Interviewer: What chemical problem does this site pose?

Designer: The target, a response regulatory domain-containing protein, offers a hydrophobic patch on a helix, flanked by lysines and by loops of polar and charged residues. A binder has to cover the greasy part while giving the polar groups partners to replace the water they lose.

Interviewer: This is the target: MNVLIVDDSKLARMALVKILAKNYPTWVRKEAGNADEALQLASEFAADIVLMDYNMPGRDGLALAADFRAQDPSMRLALISANQQHEIVEGAKALGASFLTKPVNCPDLVAFLGKPDTPIGQDDQ

And this is the starting design, a helical minibinder of 88 residues: PSPEEQYESVDRIVRRLEEEFDEIEGVSEEYEEMFESTKKKIERYMEEFKRARREGNEREMRYVMGEISNDIAILRFLIDDAREAQAQ

Co-folded model of the target and the binder:
């Protein structure tokens, strides 16, 4: 699986990368800091999954999700926001995108992504 | 707690996080930049909260306080990650 993480906060992206690296070690991850970068990377990377923060400068995450859905009906999309505002949740639903409430924890992320891989070279004690 | 009560505690919480972060030895320039950048986001959201309060927009107040709370949690994550690296 190729996962693209879109958030203007490098630290927020690092937190998600740590969860993904631990639970999905065989998946490939790339990061984008804004919507324009995300659209460029998703094409070159052949992204299967996009995790995007809603509140970004310029083009927000819902507008970005709409662009991705228009380009790829099968892409798995998750919109991340601090609150479950009705307009945002309904907008995500209309695009066939999942909604994740901040702060994103491991159980919520796994529920969206599916069963974790067994980490290669790690024992799951 | 209410959004207003949460707002009034933010400066104290961030100050405590700064003190904890400053005590960590050998923190990379990258980690310092991430801490500062996230703190600046909190400051911008604090201004947005004040604007929403002046406008009586309780929905926006709750949303903005949610973003501040998330950024506080992210600062805690950075501190914990830096401490774990030292303990290894």
């Amino acid at each position: 699986m190729n996962v693209l993480i879109v958030d203007d906060s490098k630290l927020a992206r690092m937190a998600l990368v740590k969860i993904l690296a631990k639970n999905y070690p065989t998946w490939v991850r790339k990061e984008a800091g804004n919507a324009d970068e995300a659209l460029q990377l998703a094409s070159e990377f052949a992204a299967d999954i996009v995790l995007m923060d809603y509140n970004m400068p310029g083009r927000d995450g819902l507008a970005l999700a709409a662009d991705f859905r228009a380009q790829d009906p099968s892409m798995r999309l998750a919109l991340i926001s601090a609150n479950q505002q009705h307009e945002i949740v309904e907008g995500a639903k209309a695009l066939g995108a999942s909604f994740l409430t901040k702060p994103v924890n491991c159980p919520d992320l796994v529920a969206f992504l599916g069963k974790p891989d067994t980490p290669i070279g790690q024992d799951d004690q | 707690p209410s959004p207003e009560e949460q707002y009034e505690s933010v400066d104290r919480i961030v100050r405590r996080l700064e003190e904890e972060f400053d005590e960590i030895e050998g923190v990379s320039e990258e980690y310092e930049e991430m801490f500062e950048s996230t703190k600046k986001k909190i400051e911008r959201y604090m201004e947005e909260f004040k604007r929403a309060r002046r406008e009586g927009n309780e929905r926006e107040m709750r949303y903005v306080m949610g973003e501040i709370s998330n950024d506080i949690a992210i600062l805690r994550f950075l501190i914990d990650d830096a401490r774990e690296a030292q303990a290894q």

What are the comparisons based on?

Designer: Structures and outcomes are all computed rather than measured, with each change in binding reflecting how a structure prediction rates the interface. Every variant is made from the best design so far, the reference, and compared with it.

Interviewer: What happens with Y45R, in the binder's second helix?

Designer: It comes out behind in the prediction. Y45 hydrogen-bonds to the target's N55, whereas arginine only grazes it, and the binder's Y63 stops resting against N55 too. The weaker hold on that loop probably explains the drop.

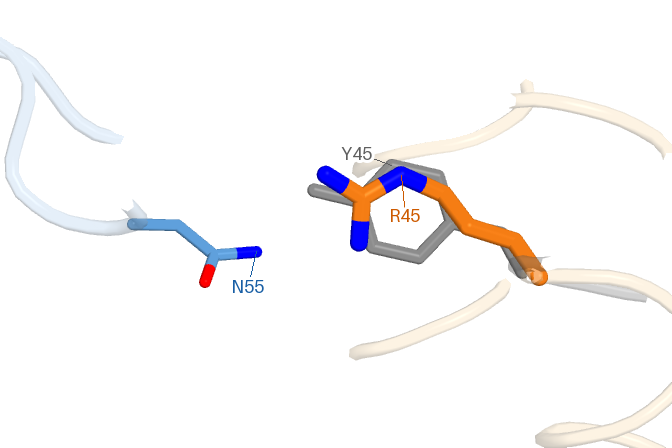
Y45R beside the target's N55, with the old side chain gray, the new one orange and target residues blue. These views use one predicted model apiece and draw its polar contacts as dashes; some don't hold up in repeat predictions, and the text doesn't count them.

Interviewer: And Y45S with E67V?

Designer: Predicted binding is sharply reduced, and no reliable bound arrangement emerges. In the reference, Y45 bonds to the target's N55, while E67, in the third helix, lies against the target's A82 and forms a salt bridge with its K102. Serine is much shorter than tyrosine and valine has no charge, so either edit could be responsible.

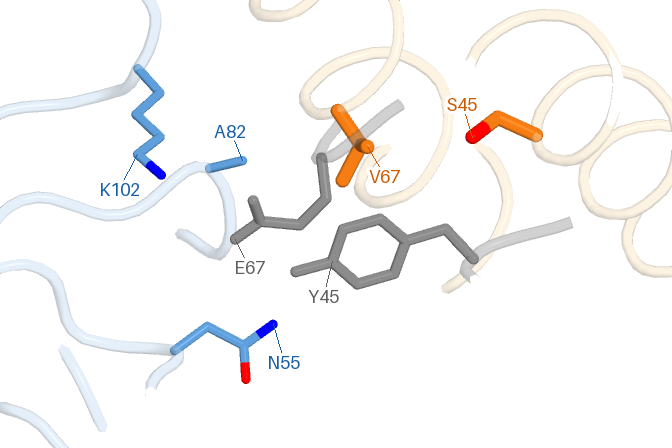
Y45S and E67V with the target's N55, A82 and K102.

Interviewer: How does L78E, in the third helix, fare?

Designer: It ranks far worse, and the binder cannot be placed with confidence. L78 sits against the target's L11. Glutamate would bring a charge to that hydrophobic contact, where shedding its water is likely to be costly.

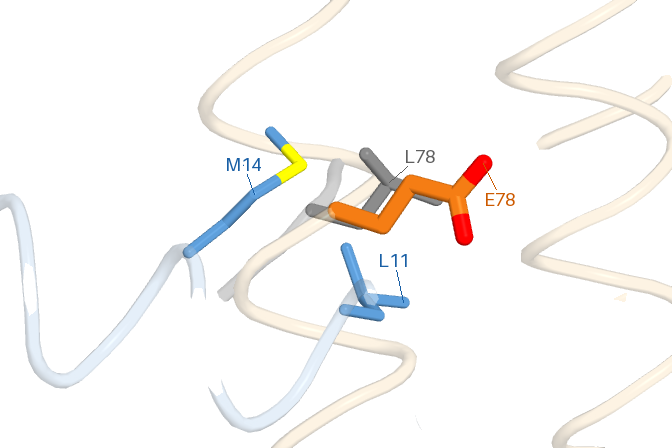
L78E near the target's L11 and M14.

Interviewer: What about D22N, in the first helix?

Designer: Predicted binding is essentially unchanged. Neither residue keeps a contact with the target, so removing this charge seems to matter little.

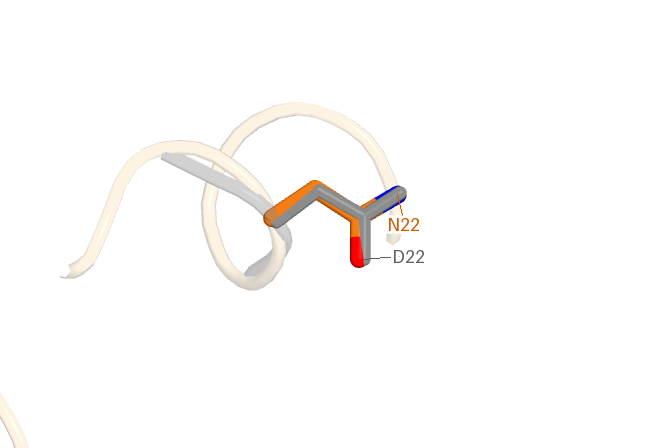
D22N, with no target residue near enough to draw.

Interviewer: And R76Q, in the third helix?

Designer: It ranks about level with the reference. This helix carries much of the interface, but neither arginine nor glutamine at this position engages the target consistently.

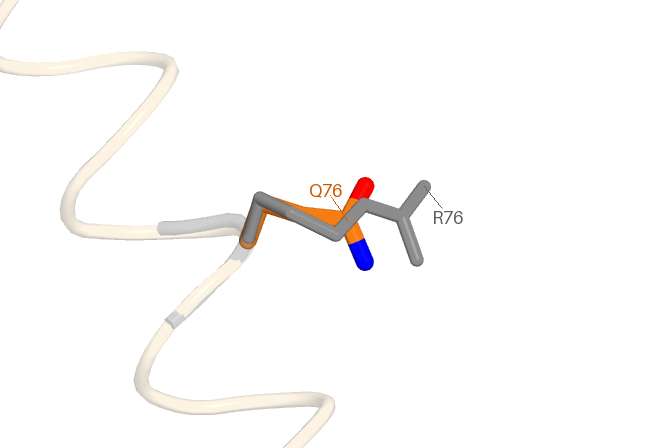
R76Q, with no target residue within drawing range.

Interviewer: What does E60N do?

Designer: The prediction hardly moves. E60 has no lasting partner on the target, and asparagine only brushes the target's Q85, apparently too lightly to count.

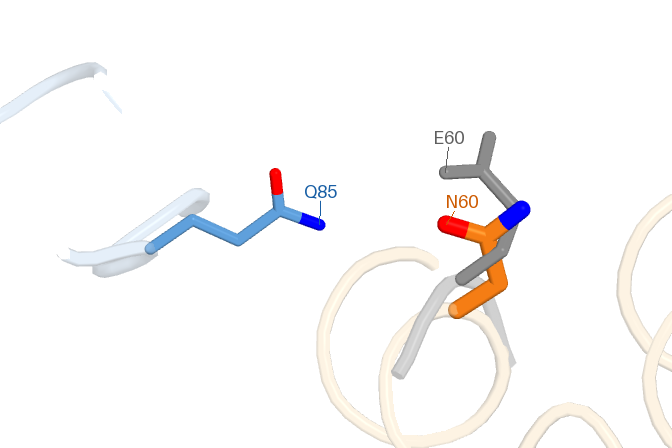
E60N and the target's Q85.

Interviewer: Suppose E67S is paired with N70D.

Designer: That is computed to be strongly unfavorable, with no dependable pose. Both original residues meet the target's K102, E67 through a salt bridge and N70 by lying against it. Serine gives up that bridge and probably the contact with the target's A82. An aspartate nearby evidently does not make up for it, though the edits cannot be judged separately.

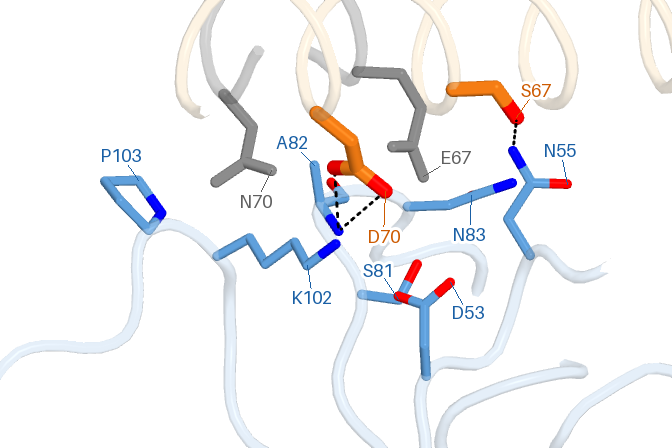
E67S and N70D amid target residues including N55, A82, K102 and P103.

Interviewer: How about E30D with Y63A?

Designer: This variant comes out ahead in the prediction and becomes the reference. In the second helix, the shorter D30 keeps the salt bridge to the target's K10 but no longer lies along it. In the third, Y63 touches the target's N55, N83 and Q85, with hydrogen bonds to N55 and N83, while alanine simply rests against N83.

Interviewer: What happens to the target's N55, then?

Designer: It gains a hydrogen bond from the binder's E67 and loses the one from Y45. Removing the bulky ring may let E67 settle against the loops, but neither edit is tested alone, so the credit stays with the pair.

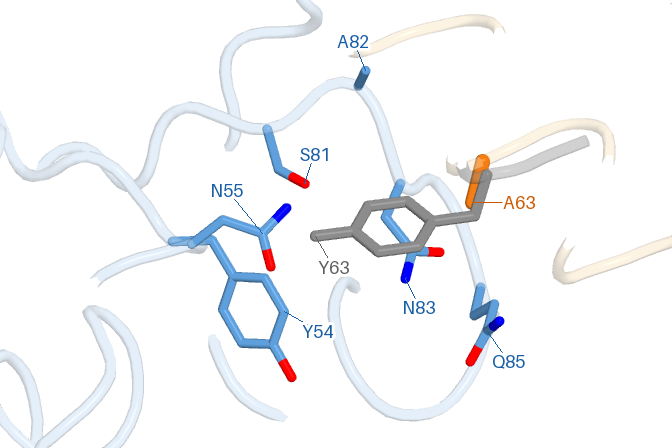
Y63A with target residues including N55, A82, N83 and Q85.

Interviewer: What comes of Y31W with E67R?

Designer: It falls far behind in the prediction, and its placement is uncertain. Y31, in the second helix, only skims the target's M14. E67 by now hydrogen-bonds to the target's N55 and the backbone of A82, besides pairing with K102. Arginine would put a positive charge by that lysine, a plausible cause, although the larger tryptophan may contribute.

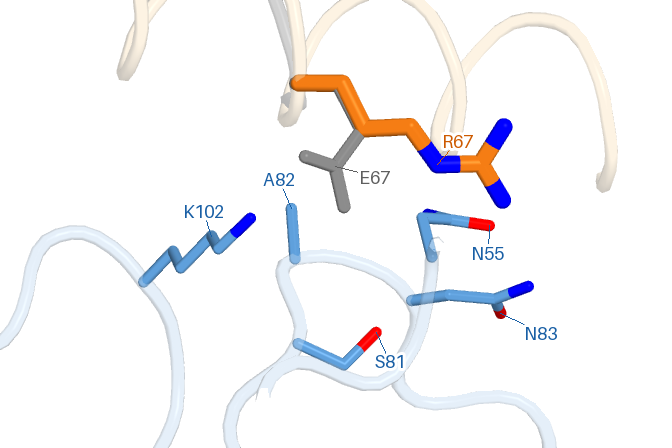
E67R laid onto the reference's pose, near the target's N55, A82 and K102.

Interviewer: And L75Y with F77L, both in the third helix?

Designer: Predicted binding is greatly reduced, leaving no trustworthy pose. L75 has just a glancing contact with the target's L11, but the F77 ring spreads over L11, M14, A15 and K18. Leucine would probably cover less of that patch, and tyrosine might crowd its surroundings. The pair doesn't reveal which matters more.

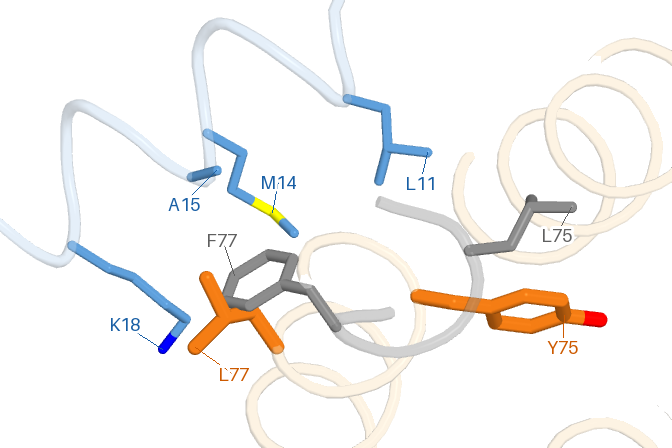
L75Y and F77L by the target's L11, M14, A15 and K18.

Interviewer: What about I74L, on the same helix?

Designer: Predicted binding is greatly improved, and this becomes the reference. Both side chains touch the target's L11 and A12, so the visible change lies elsewhere: the binder's Y31 now settles on M14, and its T38 on L11. Leucine branches farther from the backbone than isoleucine and suits a helix better, which may let both binder helices close more snugly over the patch.

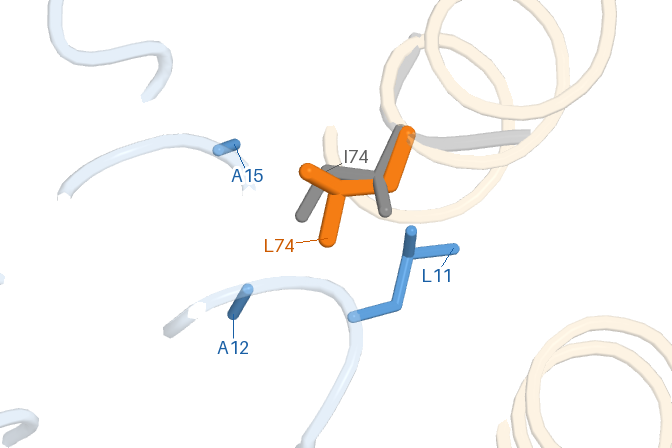
I74L with the target's L11, A12 and A15.

Interviewer: How does K41R do together with E60N?

Designer: The pair ranks worse. K41, in the second helix, forms a salt bridge with the target's D8 and lies against S9. Arginine bridges to both D7 and D8, but loses S9 and comes near the target's positive K102. N60 gains a hydrogen bond to the target's Q85. The added polar contacts bring no net benefit.

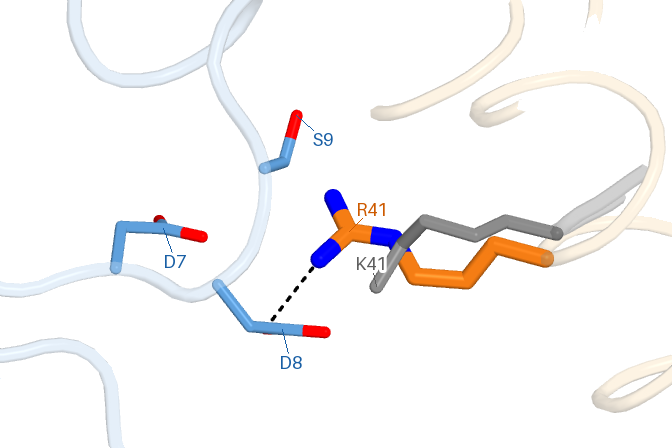
K41R by the target's D7, D8 and S9.

Interviewer: And K41R alone?

Designer: It is also computed to be unfavorable. Arginine keeps the bridge to the target's D8 and again loses S9. The close approach to K102 is absent here, so the likelier shared cause is that arginine's broad tip fits this loop less well than lysine does.

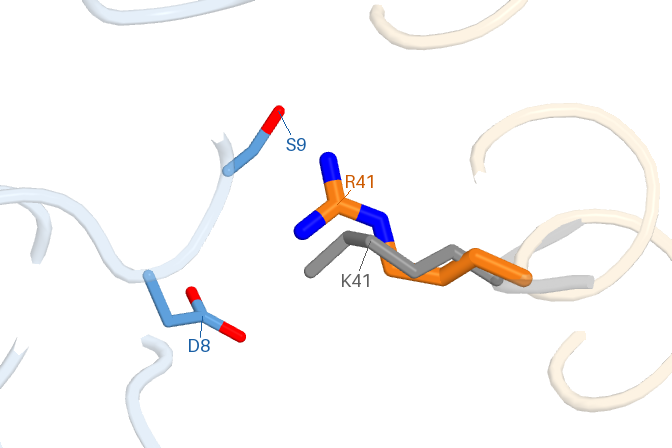
K41R with the target's D8 and S9.

Interviewer: And E60N alone, on the present reference?

Designer: It ranks about the same. Glutamate and asparagine both just brush the target's Q85. That points to K41R as the liability in the pair.

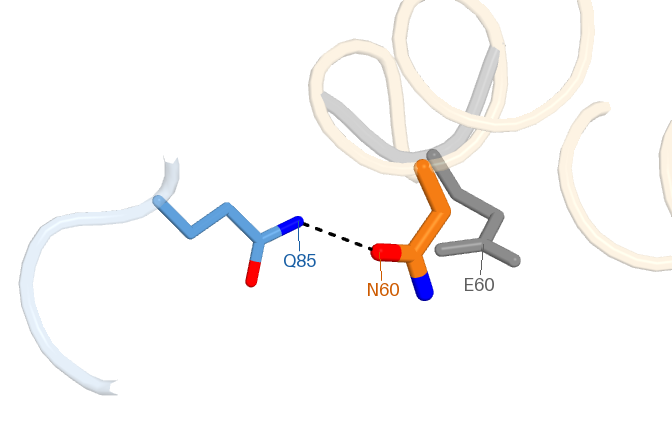
E60N beside the target's Q85.

Interviewer: What does N70T with A73Q do?

Designer: Predicted binding holds steady. Threonine lies against the target's K102 as asparagine does, and Q73 reaches the target's P103, where alanine has no stable contact. The extra touch brings no evident gain, so neither edit is kept.

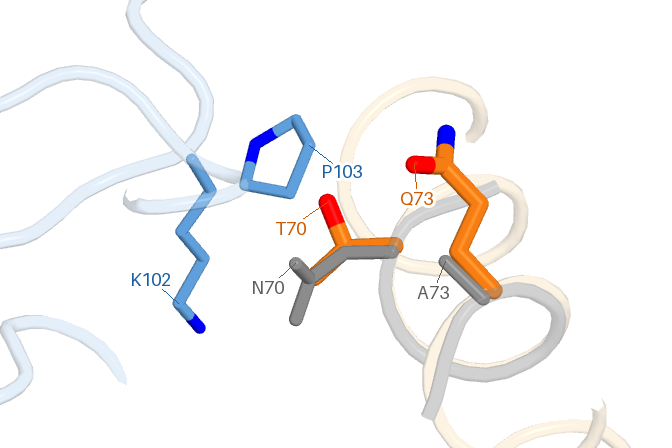
N70T and A73Q with the target's K102 and P103.

Interviewer: How does L74Q compare?

Designer: It comes out behind in the prediction. Glutamine still meets the target's L11 but lets go of A12, and its polar amide probably suits this spot poorly. With the isoleucine comparison, that suggests both shape and hydrophobicity matter here.

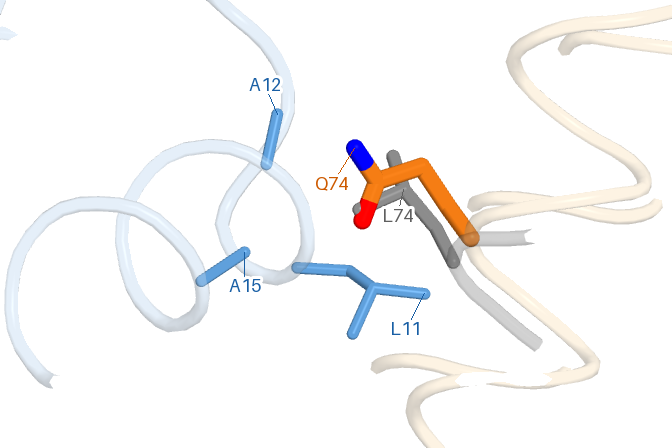
L74Q near the target's L11, A12 and A15.

Interviewer: And N70T with D81E?

Designer: It ranks level with the reference, which stays. T70 again rests on the target's K102. Farther along the third helix, both acids touch the target's M14 and form a salt bridge with K18. The longer glutamate also lies along that lysine, to no apparent advantage.

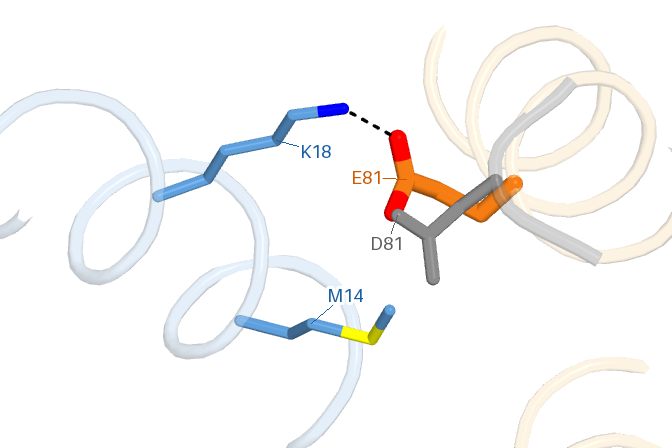
D81E with the target's M14 and K18.

Interviewer: Which design is best overall?

Designer: The one carrying E30D, Y63A and I74L. It ranks far better than the start, and its predicted interface is confident. Its sequence is: PSPEEQYESVDRIVRRLEEEFDEIEGVSEDYEEMFESTKKKIERYMEEFKRARREGNEREMRAVMGEISNDIALLRFLIDDAREAQAQ

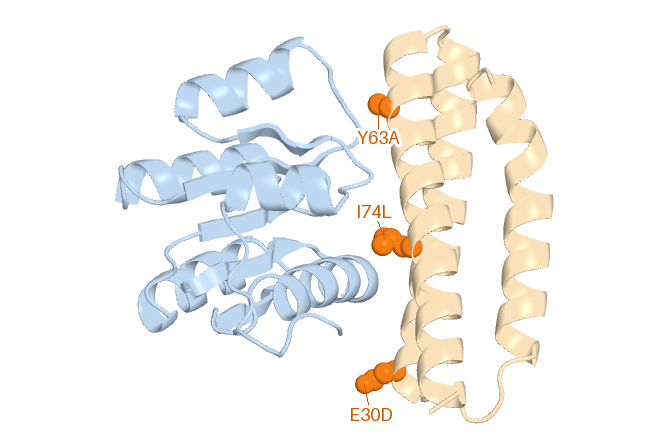
The final complex, with the target pale blue, the binder pale orange and the side chains that differ from the start as orange spheres.

Interviewer: So what does this target want from a binder?

Designer: The predictions favor hydrophobic cover for the target's L11, A12, M14 and A15, supplied by the binder's L74, F77 and L78, with Y31, M34 and T38 alongside. Leucine is preferred at 74 over isoleucine or glutamine. Around that core, they favor complementary charges: lysine at binder position 41 for the target's D8, and acids at 30 for K10, at 81 for K18 and at 67 for K102. E67 also hydrogen-bonds to the target's N55 and A82 backbone. A small residue at 63 is favored, at least together with D30.

Interviewer: And what should a design avoid?

Designer: The predictions go against a polar or charged residue at binder positions 74 or 78, and against arginine at 41 or 45. Replacing E67 or F77 looks risky, though that evidence comes only from paired edits. The edits tried at 22, 60, 73 and 76 make little computed difference, so fit over the hydrophobic patch appears to matter more than extra contacts at its edge.